Fitting a nanobody to a Pandoraea head-tail adaptor protein

This site on the head-tail adaptor protein from Pandoraea mixes aromatic rings with acidic and basic side chains, spread over helices, strands and loops. The chemical problem is to cover the oily surfaces without stripping water from nearby charges and leaving them unpartnered.

Target sequence: MEAIVSPAQQRVIDASITGLRSPSDRAVARGWPRAKQVAEFICRQKALAAFDGKLKGVDRVFLGTDDPNSLSLIRSDKLVGTGQARYDGGWRTFSFECLMDPKTAKVTKFLIAMQAVPSV

Starting nanobody: QVQLVESGGGLVQAGGSLRLSCAASGRIFSNQLMGWFRQAPGKEREFVAVVGFFGDFIDYAHSVKGRFTISRDNAKNTVYLQMNSLKPEDTAVYYCAVLRFGRGGDPKYYWGQGTQVTVSS

Predicted starting complex, target first:
Amino acid sequence: MEAIVSPAQQRVIDASITGLRSPSDRAVARGWPRAKQVAEFICRQKALAAFDGKLKGVDRVFLGTDDPNSLSLIRSDKLVGTGQARYDGGWRTFSFECLMDPKTAKVTKFLIAMQAVPSV
Amino acid sequence: QVQLVESGGGLVQAGGSLRLSCAASGRIFSNQLMGWFRQAPGKEREFVAVVGFFGDFIDYAHSVKGRFTISRDNAKNTVYLQMNSLKPEDTAVYYCAVLRFGRGGDPKYYWGQGTQVTVSS
């Protein structure tokens, strides 16, 4: 189905894009799929805190991968996907659900599941 | 495939400046980091600097803070390293690096061929 954002979510996305310093960055962000815009401008800020007590030294979280289907927006209230967390000396792959209130554009819950470390 | 082309290395006297550039082919998403590493003779490759897609995440090795500035231009898929107040201990091959997350989510580093920086005393 087609990805749909709420009016409140669209306002947050638009404000976030306007706040980017360069015109080329703003144009790139406007061209992203809706799921990527929601991931970057709404969900990502709550993603870091989800690792408190679960993985030490997380300083950066990335939502989505090179797979164009790595992010799925389900109506206006849930983003699901995979991502990567940077932590002390390494990277940890995780899957997530970002639950949102469409009326406020606030993240109400961010759930993670960390994937097993590859055997190599 | 991602290809990285570094330029701007050379010989410079201590206290001087150089600006390195690294042009990346292909599309770079916000989930990628671009950065610089260096390797001096007989030493392991070490982190120098990294910048996030919008320039909002920047980190430096302690040894270069205040002297080096990383930046990127997403319209040109290019990352820059302005190196000021160069010291002989900055002598190394400087490698551009790009991090992508593959279809399964695994991080994959892409490296340039390196550019030599030599700082004479």

Residues are numbered sequentially along each chain, not by an antibody scheme. All structures and changes in binding here are computer predictions, with nothing measured at the bench. Each variant is built on and compared with the baseline, the best design so far, and its edits are kept only if it takes over that role. Edited positions always belong to the binder, whose binding loops are CDR1, CDR2 and CDR3.

Q: What does Asp106Asn/Pro107His do in CDR3?

A: Predicted binding is weaker. Asp106 only grazes the target, while Pro107 rests against target Trp91. Polar histidine may suit that ring less well, but the variant has no reliable pose to confirm this.

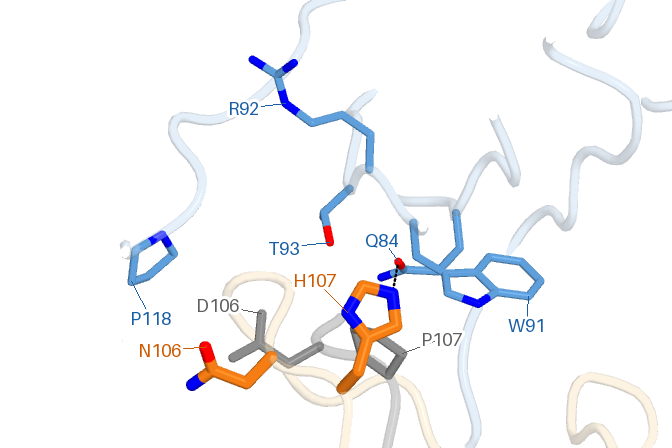
Pro107His and Asp106Asn, with old side chains gray and new ones orange, near target Gln84, Trp91 and Thr93 in blue. Here and below, any dashes link polar atoms that lie close in one sampled model; the discussion ignores those that don't recur across predictions.

Q: How does Phe29Leu/Ser30Asp/Phe54Ile fare?

A: It is predicted to bind far worse. In the baseline's CDR1, Phe29 hardly meets the target, while Ser30 touches target Trp32 and hydrogen-bonds to Lys36. Phe54 in CDR2 nestles among target Leu20, Asp25, Trp32 and Phe41. Isoleucine may fill that space poorly, though no edit is isolated.

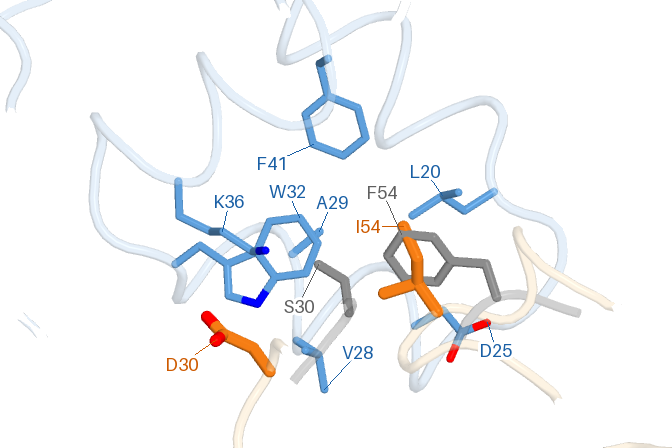
Phe54Ile and Ser30Asp near target Leu20, Trp32, Lys36 and Phe41.

Q: What comes of Leu33Tyr/Phe101Leu?

A: Predicted binding is much weaker. Leu33 in CDR1 and Phe101 in CDR3 both lie against target Phe62 and Trp91. Enlarging one and shrinking the other plausibly spoils their shared fit.

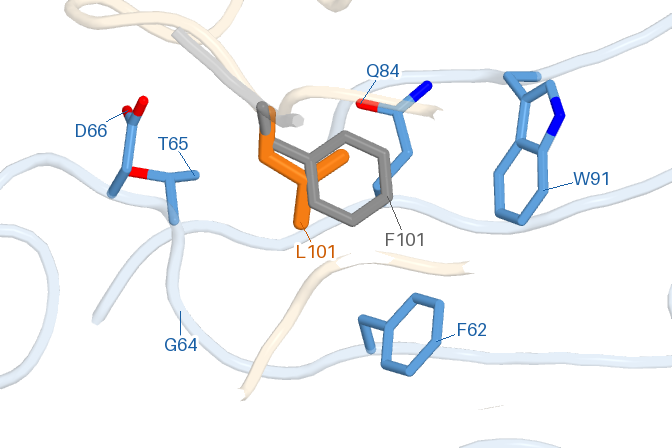
Phe101Leu near target Phe62, Thr65, Gln84 and Trp91.

Q: What about Phe29Val/Asp106Gly?

A: It underperforms badly in silico. Both original residues only brush the target, so contacts do not explain the loss. They may help shape their loops.

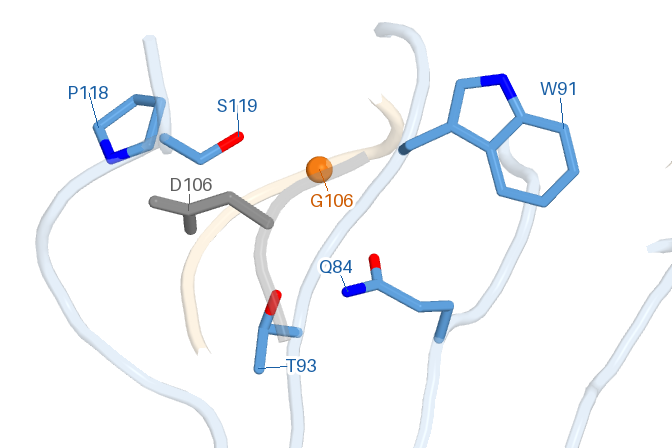
Asp106Gly near target Gln84, Thr93 and Pro118.

Q: How does Asn31Asp/Asp56Met/Tyr109Ser compare?

A: Predicted binding is far weaker. Asn31 in CDR1 hydrogen-bonds to the backbone of target Gly64, Asp56 in CDR2 forms a salt bridge with target Arg44, and Tyr109 in CDR3 skims target Trp91. Uncharged methionine cannot keep that bridge, which may be part of the cost.

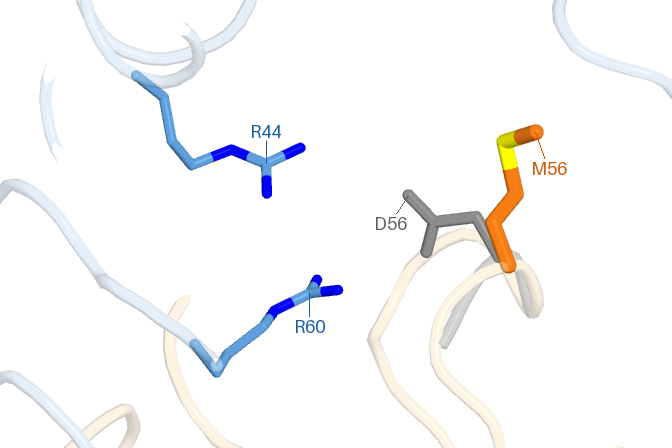
Asp56Met, laid onto the baseline's pose, near target Arg44 and Arg60.

Q: What follows from Arg103Phe/Gly105Arg in CDR3?

A: The variant is predicted to bind worse. Arg103 pairs with target Asp67, and the Gly105 backbone hydrogen-bonds to target Gln84. The edits remove a charge pair and put bulk where there was no side chain; which matters is unresolved.

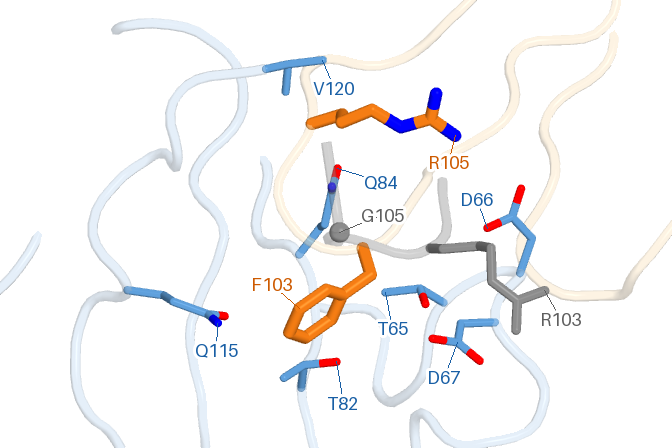
Arg103Phe and Gly105Arg near target Asp67 and Gln84.

Q: What is the effect of Phe29Ser/Phe57Tyr?

A: Predicted binding is much weaker. Phe57 in CDR2 lies along target Arg60 and Arg86, and tyrosine preserves its ring. Phe29 scarcely reaches the target, but serine might remove internal support for CDR1. Either edit could be responsible.

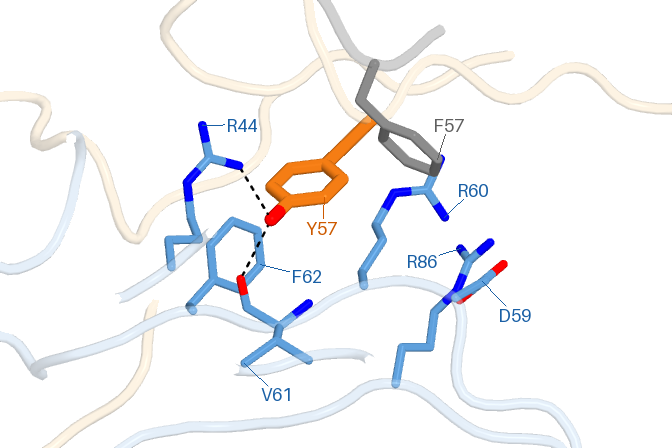
Phe57Tyr near target Arg60, Phe62 and Arg86.

Q: What does Asp59Phe do alone?

A: It underperforms by a wide margin in silico. Binder Asp59 in CDR2 makes only glancing contact with target Arg86, too little to explain the drop. Lost charge attraction or added bulk may be the cause.

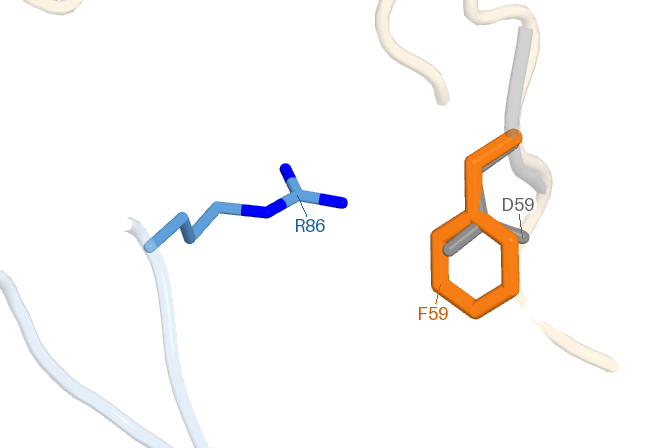
Asp59Phe, laid onto the baseline's pose, near target Arg86.

Q: How does Phe57Arg/Arg100Pro/Pro107Asp turn out?

A: It is predicted to bind far worse. Judging from the baseline, it sets a positive charge beside target Arg60 and Arg86, removes the salt bridge from CDR3's Arg100 to target Asp66, and puts an acid against target Trp91. Any of these could hurt.

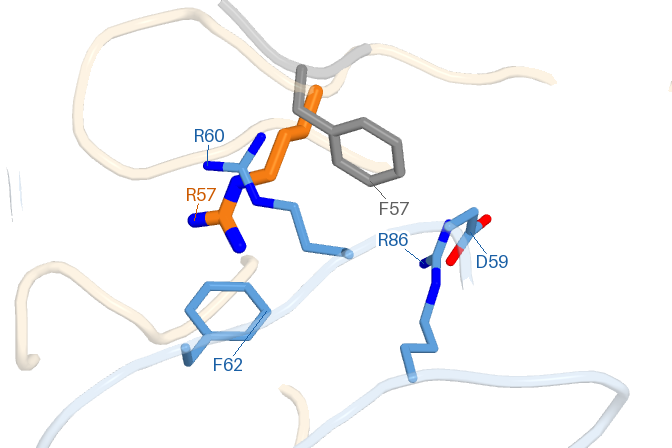
Phe57Arg, laid onto the baseline's pose, near target Arg60 and Arg86.

Q: And Phe54Asn by itself?

A: Predicted binding is weaker. A small polar amide replaces the ring that meets target Leu20, Trp32 and Phe41. No dependable pose emerges, but lost hydrophobic packing is a likely reason.

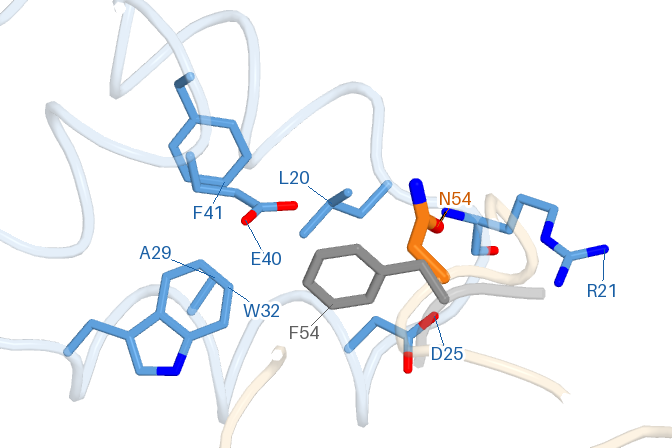
Phe54Asn near target Leu20, Trp32 and Phe41.

Q: What happens with Asn31Gly/Phe101Leu/Tyr109Asp?

A: The variant underperforms heavily in silico. Phe101 spans target Phe62, Thr65, Gln84 and Trp91, which leucine may cover less fully. However, Asn31 also loses its hydrogen-bonding side chain and position 109 gains a charge near target Trp91, so the cause stays open.

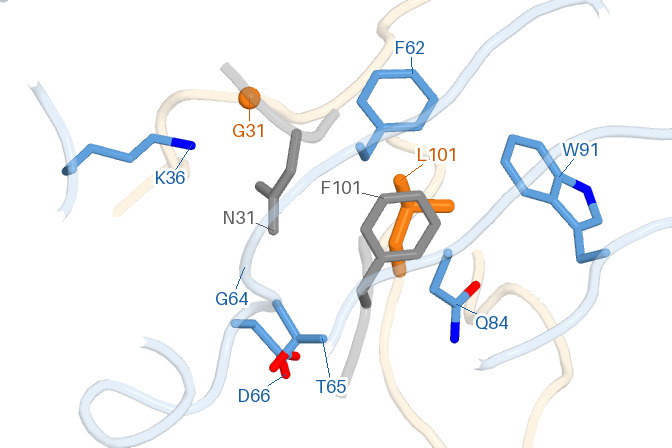
Phe101Leu and Asn31Gly near target Phe62, Gly64 and Trp91.

Q: How does Leu33Tyr/Phe101Tyr do?

A: Predicted binding is far weaker. Position 101 stays aromatic, but both edits bring hydroxyls and extra bulk toward target Phe62 and Trp91. That patch may lack the room or the polar partners for them.

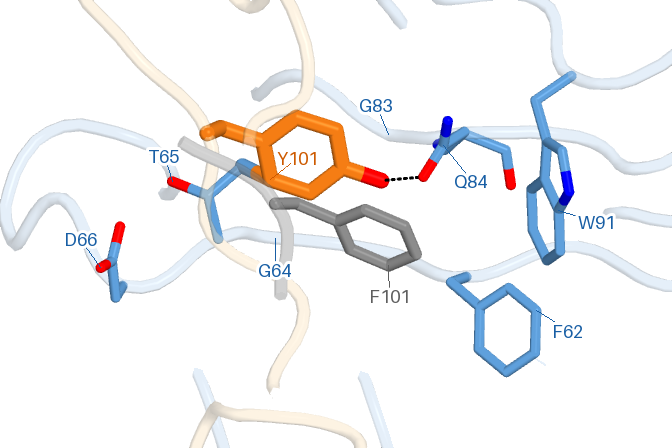
Phe101Tyr near target Phe62, Gln84 and Trp91.

Q: What about Asn31Thr/Phe57Trp?

A: It is predicted to bind better and becomes the baseline. Position 31 trades its hydrogen bond to target Gly64 for one to Asp66, and also touches target Thr65. Where Phe57 met target Arg60 and Arg86, Trp57 meets Arg60 and Phe62. Its broader ring may extend the aromatic packing, though neither edit can claim the gain alone.

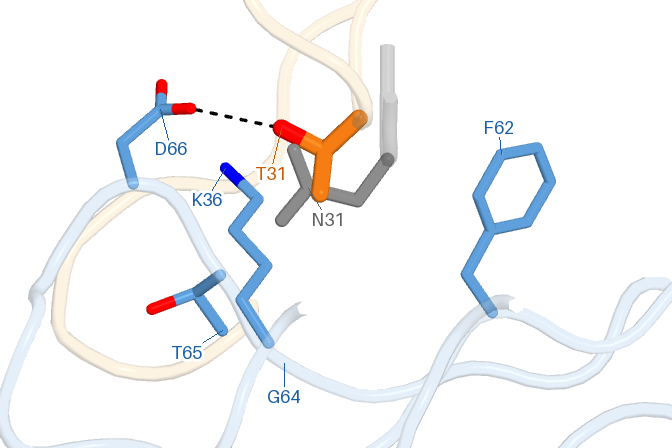
Asn31Thr near target Gly64, Thr65 and Asp66.

Q: What does Pro107Ile do?

A: Predicted binding is stronger, and the edit is kept. Like proline, isoleucine rests on target Trp91, and its branched hydrocarbon may fit the ring better. Elsewhere, binder Trp57 gains a hydrogen bond to target Asp59, binder Thr31 reaches target Trp32, and binder Ser30 moves its hydrogen bond from target Lys36 to Trp32. Binder Phe101 loses a backbone hydrogen bond to target Asp66.

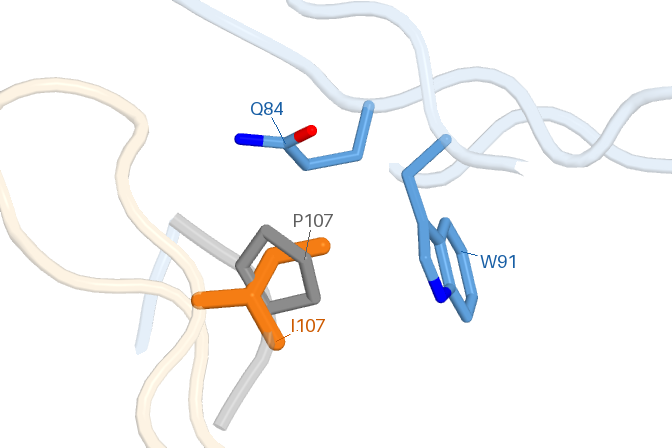
Pro107Ile near target Gln84 and Trp91.

Q: How does Ser30Glu/Trp57Arg/Asp59Asn fare?

A: It is predicted to bind much worse. In this baseline, Ser30 hydrogen-bonds to target Trp32, Trp57 covers target Arg60, Phe62 and Arg86, and binder Asp59 forms a salt bridge with target Arg86. Adding a positive charge and removing a negative one probably suits those arginines poorly.

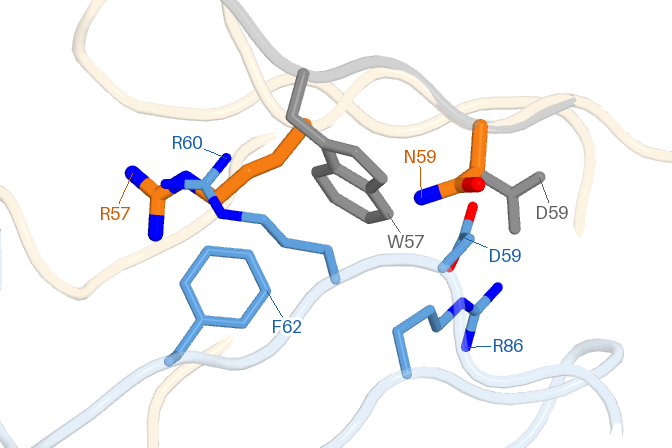
Trp57Arg and Asp59Asn, laid onto the baseline's pose, near target Arg60, Phe62 and Arg86.

Q: What comes of Gly52Ser in CDR2?

A: It outperforms the baseline in silico and is carried forward. Glycine has no steady target contact, and serine only grazes target Arg60 and Phe62. The benefit may be indirect, perhaps a steadier loop: binder Ser30, Trp57 and Arg100 gain packing against target Trp32, Asp59 and Asp66 respectively, while binder Thr31 leaves target Trp32.

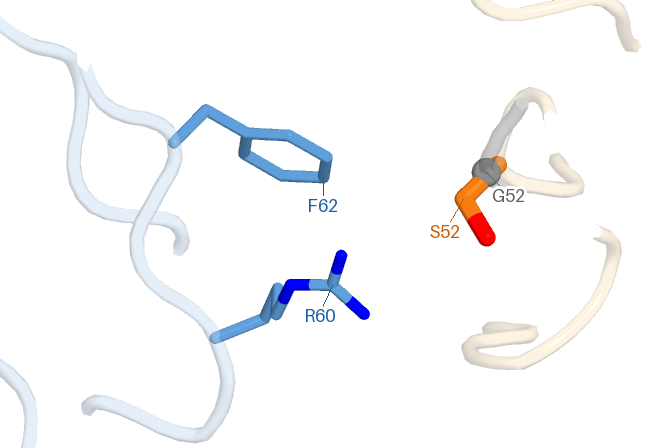
Gly52Ser near target Arg60 and Phe62.

Q: What is the effect of Phe54Tyr?

A: Predicted binding is far weaker. Tyrosine keeps the contacts with target Leu20, Asp25 and Trp32 and adds Glu40, so the contacts offer no clear explanation. Burying a hydroxyl without a good partner may be costly.

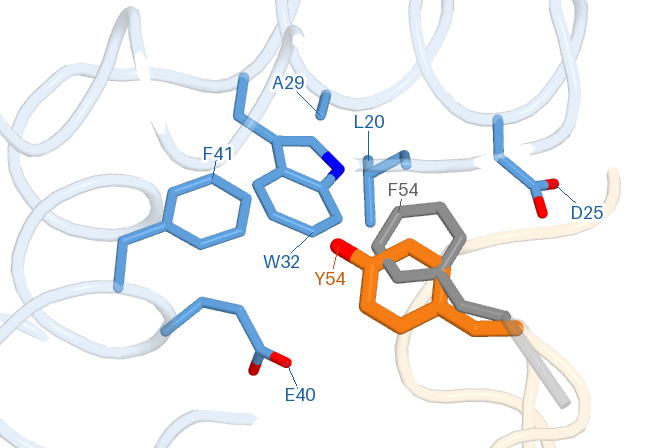
Phe54Tyr near target Leu20, Trp32 and Glu40.

Q: How does Phe53Leu/Leu99Ile/Arg103Glu compare?

A: It is predicted to bind better and becomes the baseline. In CDR2, Leu53 meets target Trp32 where Phe53 met Val28, and binder Phe54 gains target Val28 and Ala29. In CDR3, position 99 loses its faint contact with target Trp91, while Glu103 still touches target Asp67 without arginine's salt bridge. Closer CDR2 packing may outweigh that loss, but the edits are not tested separately.

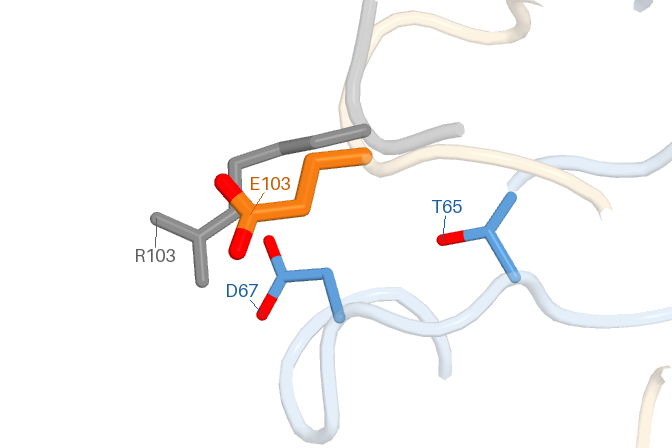
Arg103Glu near target Thr65 and Asp67.

The best design overall carries Asn31Thr/Gly52Ser/Phe53Leu/Phe57Trp/Leu99Ile/Arg103Glu/Pro107Ile. It is predicted to bind far better than the start, with a confidently modelled interface.

Its sequence: QVQLVESGGGLVQAGGSLRLSCAASGRIFSTQLMGWFRQAPGKEREFVAVVSLFGDWIDYAHSVKGRFTISRDNAKNTVYLQMNSLKPEDTAVYYCAVIRFGEGGDIKYYWGQGTQVTVSS

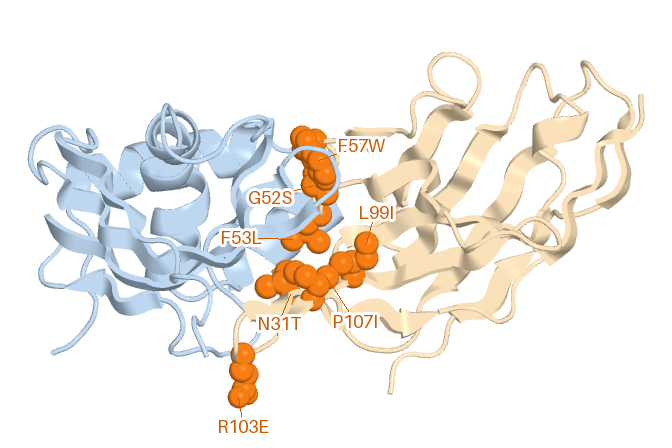
The whole final complex, with the target pale blue, the binder pale orange and side chains that differ from the start as orange spheres.

The predictions favor a binder that covers both oily patches with nonpolar side chains. Binder Phe54 and Leu53 serve the patch around target Trp32, while binder Leu33, Phe101 and Ile107 serve the one formed by target Phe62 and Trp91. Binder Trp57 lays a broad ring across target Arg60, Phe62 and Arg86. Single edits support phenylalanine at 54, isoleucine at 107, serine at 52 and aspartate at 59; the other preferences rest on combined edits and modelled contacts.

Around those patches, the favored design pairs binder Asp56 and Asp59 with target arginines, offers binder Thr31 and Arg100 to target Asp66, and keeps binder Gly105 for backbone hydrogen bonds. A salt bridge from position 103 appears dispensable. The predictions argue against asparagine or tyrosine at 54 and, less directly, against arginine at 57, tyrosine at 33, polar side chains at 107, and replacing Phe101 or even Phe29, which hardly meets the target.